Client: My target is a DUF2147 domain-containing protein from Pseudomonadota: MKRYGMVGALVAGWLLAPAAAGAAPASAQGLWLTAAKDAVVEFAPCADAATALCGRIVWDKDAGTATDTCGVQIARLGREDGDTWRDGWAFDPRSGKRYKATLRASGKSLDLRAFVGVEVLGETERFTRVQALPSTPVCAK

The starting binder is a nanobody: QLQLVESGGGLVQAGGSMRLSCAASRNVGYMSMGWHRQAPGKQRELVAKIIDDVTSYADSVKGRFTISRDNTKNTVYLQMNSLKVEDTAVYYCAAYDYSLREFYWGQGTQVTVSS

Predicted structure:
């Protein structure tokens, strides 16, 4: 009985687990709440090109109504360049316009910059990372 | 101002097909476009919606109805196949301008499905 109660190996096992938990999350992937807090966009690898990043509305405060934007793809980014995604477009369902786009995620925020012509003349929308969708309303598939 | 004019309604036998058209008086390519219907004694319900290239349908019409748009003609279509008596309603074209938060409605077209 006394030989097994003093095994320090059990404590060492716990110390190894925290190192894996400290890895940085994927910078742009996940669920992102709009600045107006009226939609959540999921950024994930594109179904047709795993090296591209796609953003699609997966929650809308108006889901189930004539005015919802459920399922609309609002962005595609073609190339990751350091901390910035480039060679992309953004679509604003409120105006029906497409823009050139770049994207940068930094901690709990994501900046989607949309522009025509030169990037410096564009506008940026800042999204906030969320861990789960609001429970209601639900976007129908 | 935006005007929407529906056409193509009328009388059709159950199992038949009909195509509704909605002509817009100006560019509506940036708007959510849709078809709604109102049967006697019921509330107006969304039947089909299109925004950009994303379509959605009421469960009661999935697989039978198809919404499409031709932005070069400022026109939205509803192809209705396998029509049922319960599809009898006034059908309204609608446009929603997200920036103004306003709906624009047509006057409606009657669709009557006889058994």
């Amino acid at each position: 009985m006394k030989r097994y109660g003093m095994v320090g190996a059990l404590v060492a096992g716990w110390l190894l687990a925290p190192a894996a938990a400290g890895a940085a999350p994927a910078s742009a992937q996940g669920l992102w709440l709009t600045a107006a807090k009226d939609a959540v966009v999921e950024f994930a690898p594109c179904a047709d090109a795993a090296t591209a990043l796609c953003g699609r509305i997966v929650w809308d405060k108006d889901a189930g109504t004539a005015t919802d934007t459920c399922g609309v793809q609002i962005a595609r980014l073609g190339r990751e360049d350091g901390d910035t995604w480039r060679d992309g477009w953004a679509f604003d369902p409120r105006s029906g316009k497409r823009y050139k786009a770049t994207l940068r995620a930094s901690g709990k925020s994501l900046d989607l910059r949309a522009f025509v012509g030169v990037e410096v003349l564009g506008e940026t929308e800042r999204f906030t990372r969320v861990q789960a969708l609001p429970s209601t309303p639900v976007c129908a598939k | 101002q935006l005007q929407l004019v529906e056409s193509g309604g009328g009388l059709v036998q159950a199992g038949g097909s009909m195509r509704l058209s909605c002509a817009a008086s100006r560019n509506v390519g940036y708007m959510s476009m849709g078809w709604h219907r109102q049967a006697p004694g019921k509330q107006r319900e969304l039947v089909a919606k299109i925004i950009d290239d994303v379509t959605s349908y009421a469960d009661s019409v999935k697989g039978r109805f198809t919404i499409s748009r031709d932005n070069t003609k400022n026109t939205v279509y509803l192809q209705m196949n396998s029509l049922k008596v319960e599809d009898t309603a006034v059908y309204y074209c609608a446009a929603y301008d997200y920036s103004l938060r306003e709906f624009y409605w047509g006057q409606g077209t009657q669709v009557t499905v006889s058994s």

How does it sit?

Consultant: Every structure and binding outcome here is computed rather than measured. Numbering runs sequentially along each chain, without an antibody scheme.

The nanobody mainly covers the target loop from Gly64 to Val72. Its CDR2 residue Lys49 touches target Ala66, forms a salt bridge with Asp68 and hydrogen-bonds to that residue's backbone. From CDR3, Tyr96, Tyr98 and Phe103 gather around target Thr67. Binder Ile51 and Val54 meet target Val72, while binder Tyr30 and Asp52 reach the target's strand residues Gly96 and Phe91, respectively. Each step is compared with the template, meaning the best design so far.

Client: What does threonine in place of Ser32 do in CDR1?

Consultant: It makes the nanobody less likely to bind, by the model. Serine only grazes target Ala66, and the threonine variant cannot be placed reliably. There may be little room for an extra methyl group.

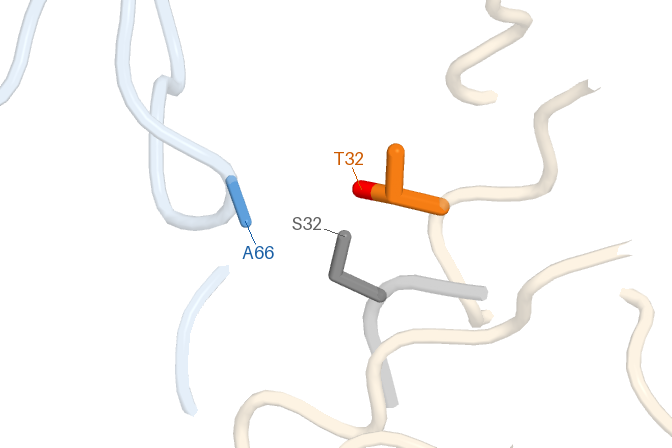
Threonine (orange) in place of binder Ser32 (gray), with target Ala66 in blue. These views use one predicted model apiece and draw its polar contacts as dashes; only those that persist from model to model count as bonds in the text.

Client: And methionine in place of Lys49 in CDR2?

Consultant: Binding is predicted to be less likely. Lysine engages both the side chain and backbone of target Asp68, whereas methionine yields no dependable pose. It has similar reach but no charged amino group, which probably matters here.

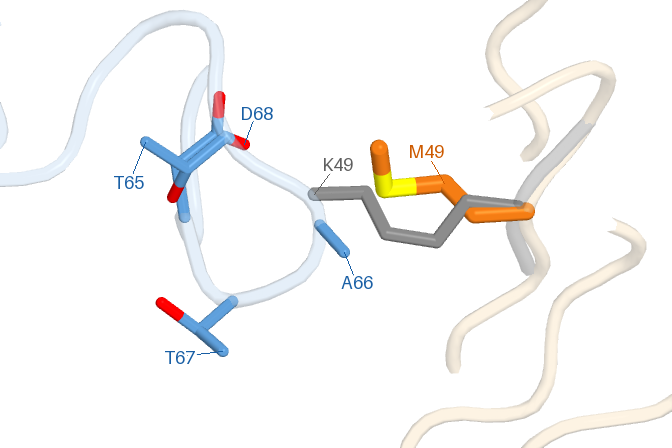
Methionine in place of binder Lys49, overlaid on the template's pose beside target Thr65 to Asp68.

Client: What about valine in place of Lys49?

Consultant: The model rates this variant less likely to bind, and its position is uncertain. A short, branched hydrocarbon cannot reproduce lysine's polar bonds to target Asp68. The starting design remains the template.

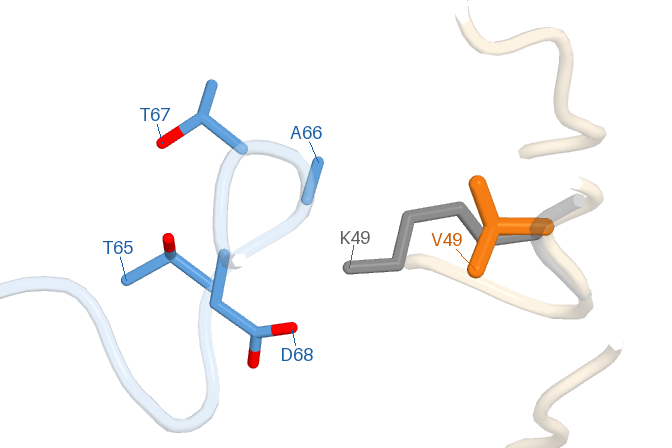
Valine in place of binder Lys49, overlaid on the template's pose beside target Thr65 to Asp68.

Client: How does leucine in place of Asp52, also in CDR2, fare?

Consultant: It is far more likely to bind, by the model. Aspartate lies against target Phe91 and forms a salt bridge with Arg98. Leucine gives up the bridge but keeps the Phe91 contact, and binder Tyr98 gains a contact with target Pro93. A plausible reading is that the aromatic ring suits a nonpolar neighbour, since partly burying a carboxylate can cost more than a salt bridge returns. This variant becomes the template.

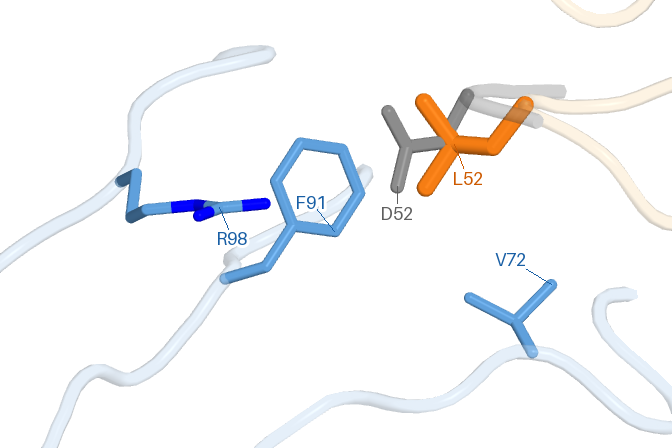
Leucine in place of binder Asp52, with target Val72, Phe91 and Arg98.

Client: On that template, what comes of glutamate in place of Phe103?

Consultant: Predicted binding becomes far less likely. This CDR3 ring rests against target Ala66 and Thr67, and with glutamate no trustworthy arrangement emerges. The mutation removes a broad nonpolar face that presumably covers their methyl groups.

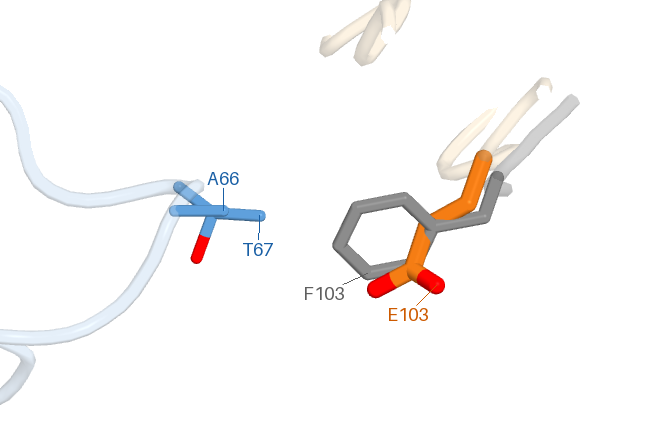
Glutamate in place of binder Phe103, with target Ala66 and Thr67.

Client: And methionine in place of Lys49, now that the binder carries Leu52?

Consultant: Against this template, the model finds it far less likely to bind. The template's lysine still bonds to target Asp68, while the methionine variant has no clear placement. Leu52 apparently cannot make up for losing that pairing.

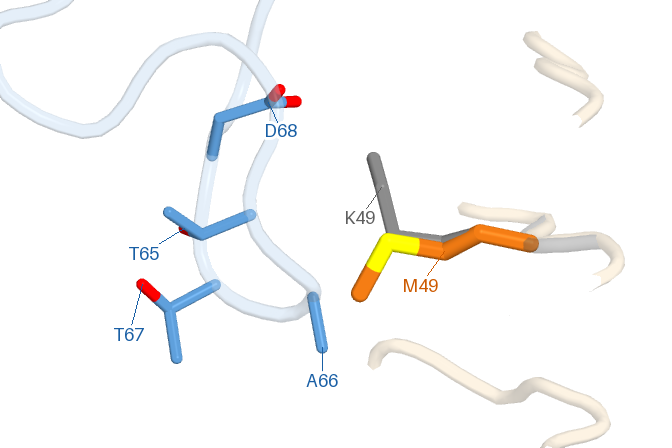
Methionine in place of binder Lys49, overlaid on the template's pose near target Thr65 to Asp68.

Client: What happens with leucine in place of Lys49?

Consultant: That design is far less likely to bind in the prediction, and its pose is unresolved. Leucine might in principle touch target Ala66 as lysine does, but its side chain offers Asp68 neither a charge nor a hydrogen bond.

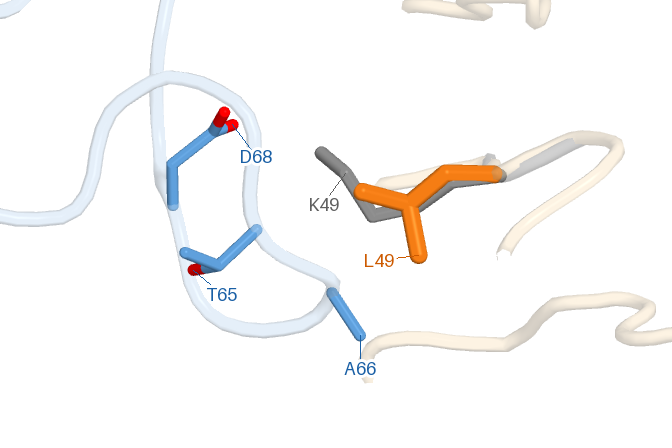
Leucine in place of binder Lys49, overlaid on the template's pose with target Thr65, Ala66 and Asp68.

Client: How about asparagine in place of Phe103?

Consultant: By the model, binding is far less likely. Phenylalanine's fit against target Ala66 and Thr67 gives way to an uncertain complex. Asparagine is neutral, so glutamate's charge is unlikely to be the whole explanation at this position. What both mutations share is a polar group replacing a large ring.

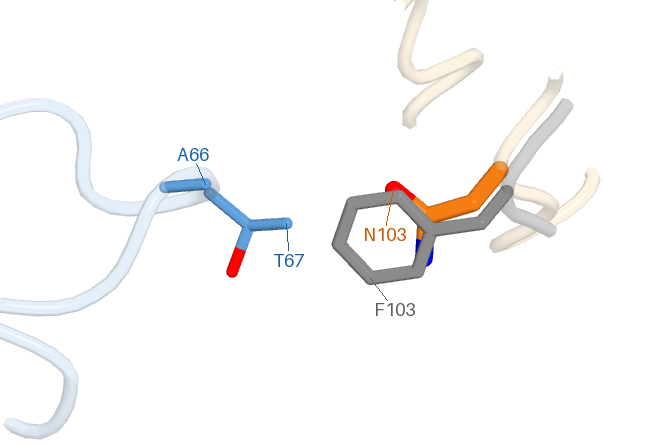
Asparagine in place of binder Phe103, with target Ala66 and Thr67.

Client: What does leucine in place of Ile51 do in CDR2?

Consultant: This step leaves the nanobody more likely to bind, by the model. In the template, isoleucine touches target Val72; leucine keeps that contact and also reaches Thr69. The two are isomers, so the gain probably comes from shape, with the branch sitting farther from the backbone. Leu51 joins Leu52 in the template.

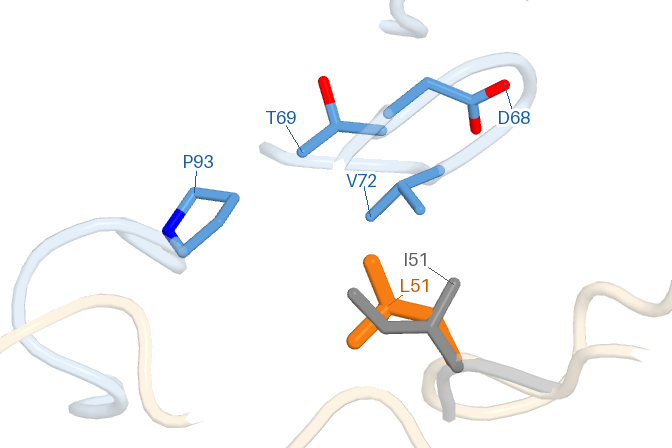
Leucine in place of binder Ile51, with target Asp68, Thr69, Val72 and Pro93.

Client: And lysine in place of Glu102 in CDR3?

Consultant: The predicted chance of binding is about the same. Neither side chain makes lasting contact with the target, which may be why even a charge reversal is tolerated right beside binder Phe103. The template keeps glutamate.

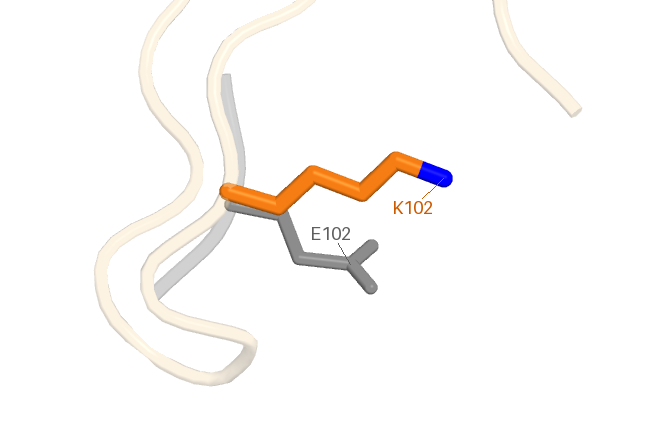
Lysine in place of binder Glu102, with no target residue close enough to show.

Client: What about histidine in place of Lys49?

Consultant: The model makes it far less likely to bind. Lysine here lies against target Ala66 and Asp68 and retains its salt bridge and hydrogen bond; histidine gives no convincing pose. Although polar, it is shorter and mostly uncharged at neutral pH, so it probably cannot serve Asp68 in the same way.

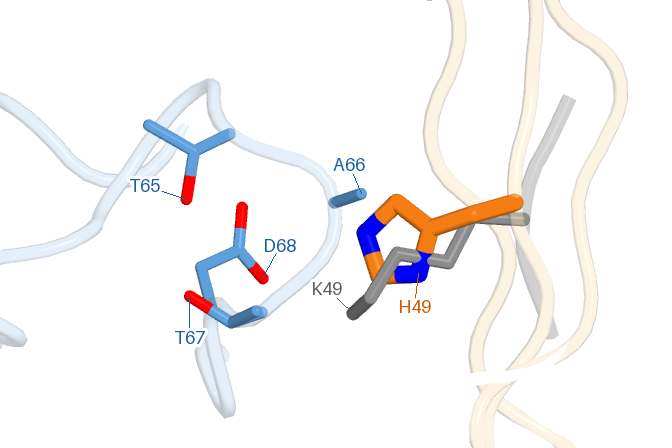
Histidine in place of binder Lys49, with target Thr65 to Asp68.

Client: How does valine in place of Met33 in CDR1 turn out?

Consultant: It is about as likely to bind as the template, by the model. Neither residue touches the target consistently, so the smaller side chain seems to leave the interface alone. The mutation is not carried forward.

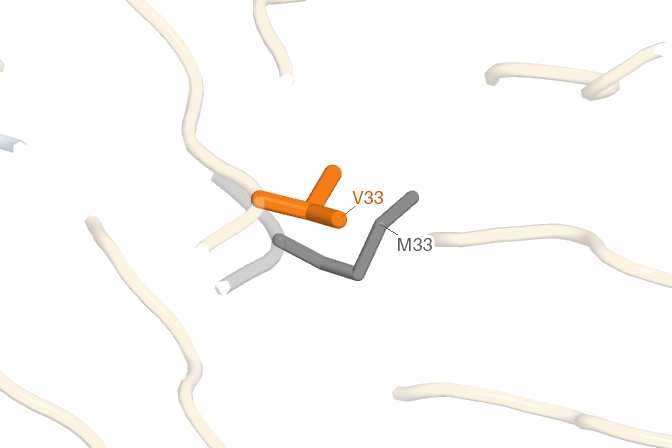
Valine in place of binder Met33, with no target residue near enough to draw.

Client: And proline in place of Tyr96 in CDR3?

Consultant: Binding is expected to be far less likely. Tyrosine leans on target Thr67, and the proline variant cannot be positioned with confidence. Proline removes the aromatic ring, but it also restricts the backbone and lacks an amide hydrogen, so it might distort CDR3. This step cannot separate those effects.

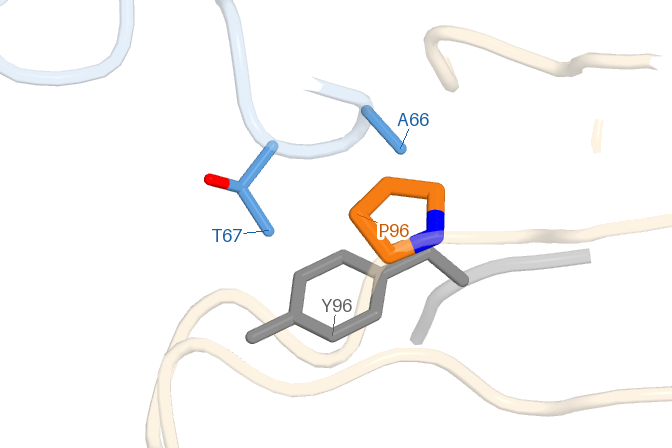
Proline in place of binder Tyr96, with target Ala66 and Thr67.

Client: What follows from tyrosine in place of Leu51?

Consultant: The nanobody is less likely to bind, according to the model. Tyrosine keeps leucine's contact with target Val72, loses Thr69, and instead touches Pro93 and hydrogen-bonds to its backbone. Elsewhere, binder Tyr30 parts from target Gly96, and binder Tyr98 loses its hydrogen bond to the backbone of target Thr67. The larger ring may shift the interface enough to outweigh its new bond.

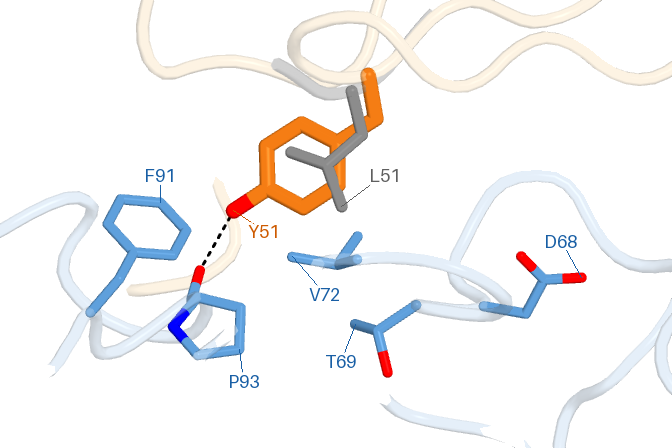
Tyrosine in place of binder Leu51, with target Thr69, Val72, Phe91 and Pro93.

Client: And arginine in place of Leu51?

Consultant: The prediction is that it is far less likely to bind. Leucine nestles against target Thr69 and Val72, whereas arginine leaves the complex poorly defined. A long, charged side chain probably fits badly in this largely nonpolar spot, even with target Asp68 nearby.

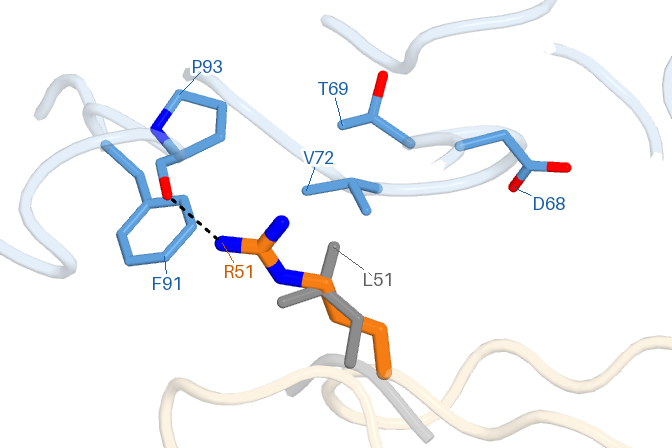
Arginine in place of binder Leu51, with target Asp68, Thr69, Val72, Phe91 and Pro93.

Client: Which design ranks highest overall?

Consultant: The one with leucine in place of both Ile51 and Asp52: QLQLVESGGGLVQAGGSMRLSCAASRNVGYMSMGWHRQAPGKQRELVAKILLDVTSYADSVKGRFTISRDNTKNTVYLQMNSLKVEDTAVYYCAAYDYSLREFYWGQGTQVTVSS

By the model, it is far more likely to bind than the starting design, and its interface is predicted with moderate confidence.

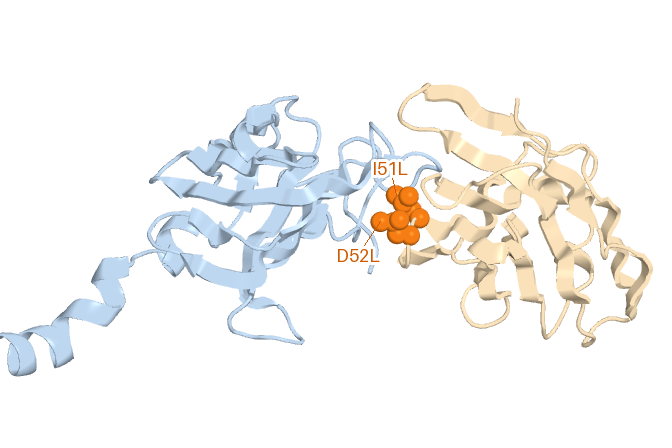
The final complex, with the target pale blue, the binder pale orange, and binder Leu51 and Leu52 as orange spheres.

Client: So what does this target want from a binder?

Consultant: The predictions favor a charged anchor with nonpolar and aromatic packing around it. The anchor is binder Lys49, paired with target Asp68; methionine, valine, leucine and histidine all fall short there. Nearby, they favor binder Leu51 against target Thr69 and Val72, and binder Leu52 against target Phe91, even at the cost of a salt bridge.

In CDR3, they favor keeping the rings of Tyr96 and Phe103 over the target's Ala66 and Thr67 stretch. Binder Tyr98 spans both target loops, and binder Tyr30, Leu46, Val54 and Ser99 add contacts, though no step tests these residues. Small binder Ser32, which hydrogen-bonds to the backbone of target Ala66 in the final design, is preferred to threonine.

On the binder, the predictions argue against bulky or charged residues at 51, proline at 96 and smaller polar residues at 103. The mutations at 33 and 102, which lack steady target contacts, make little predicted difference.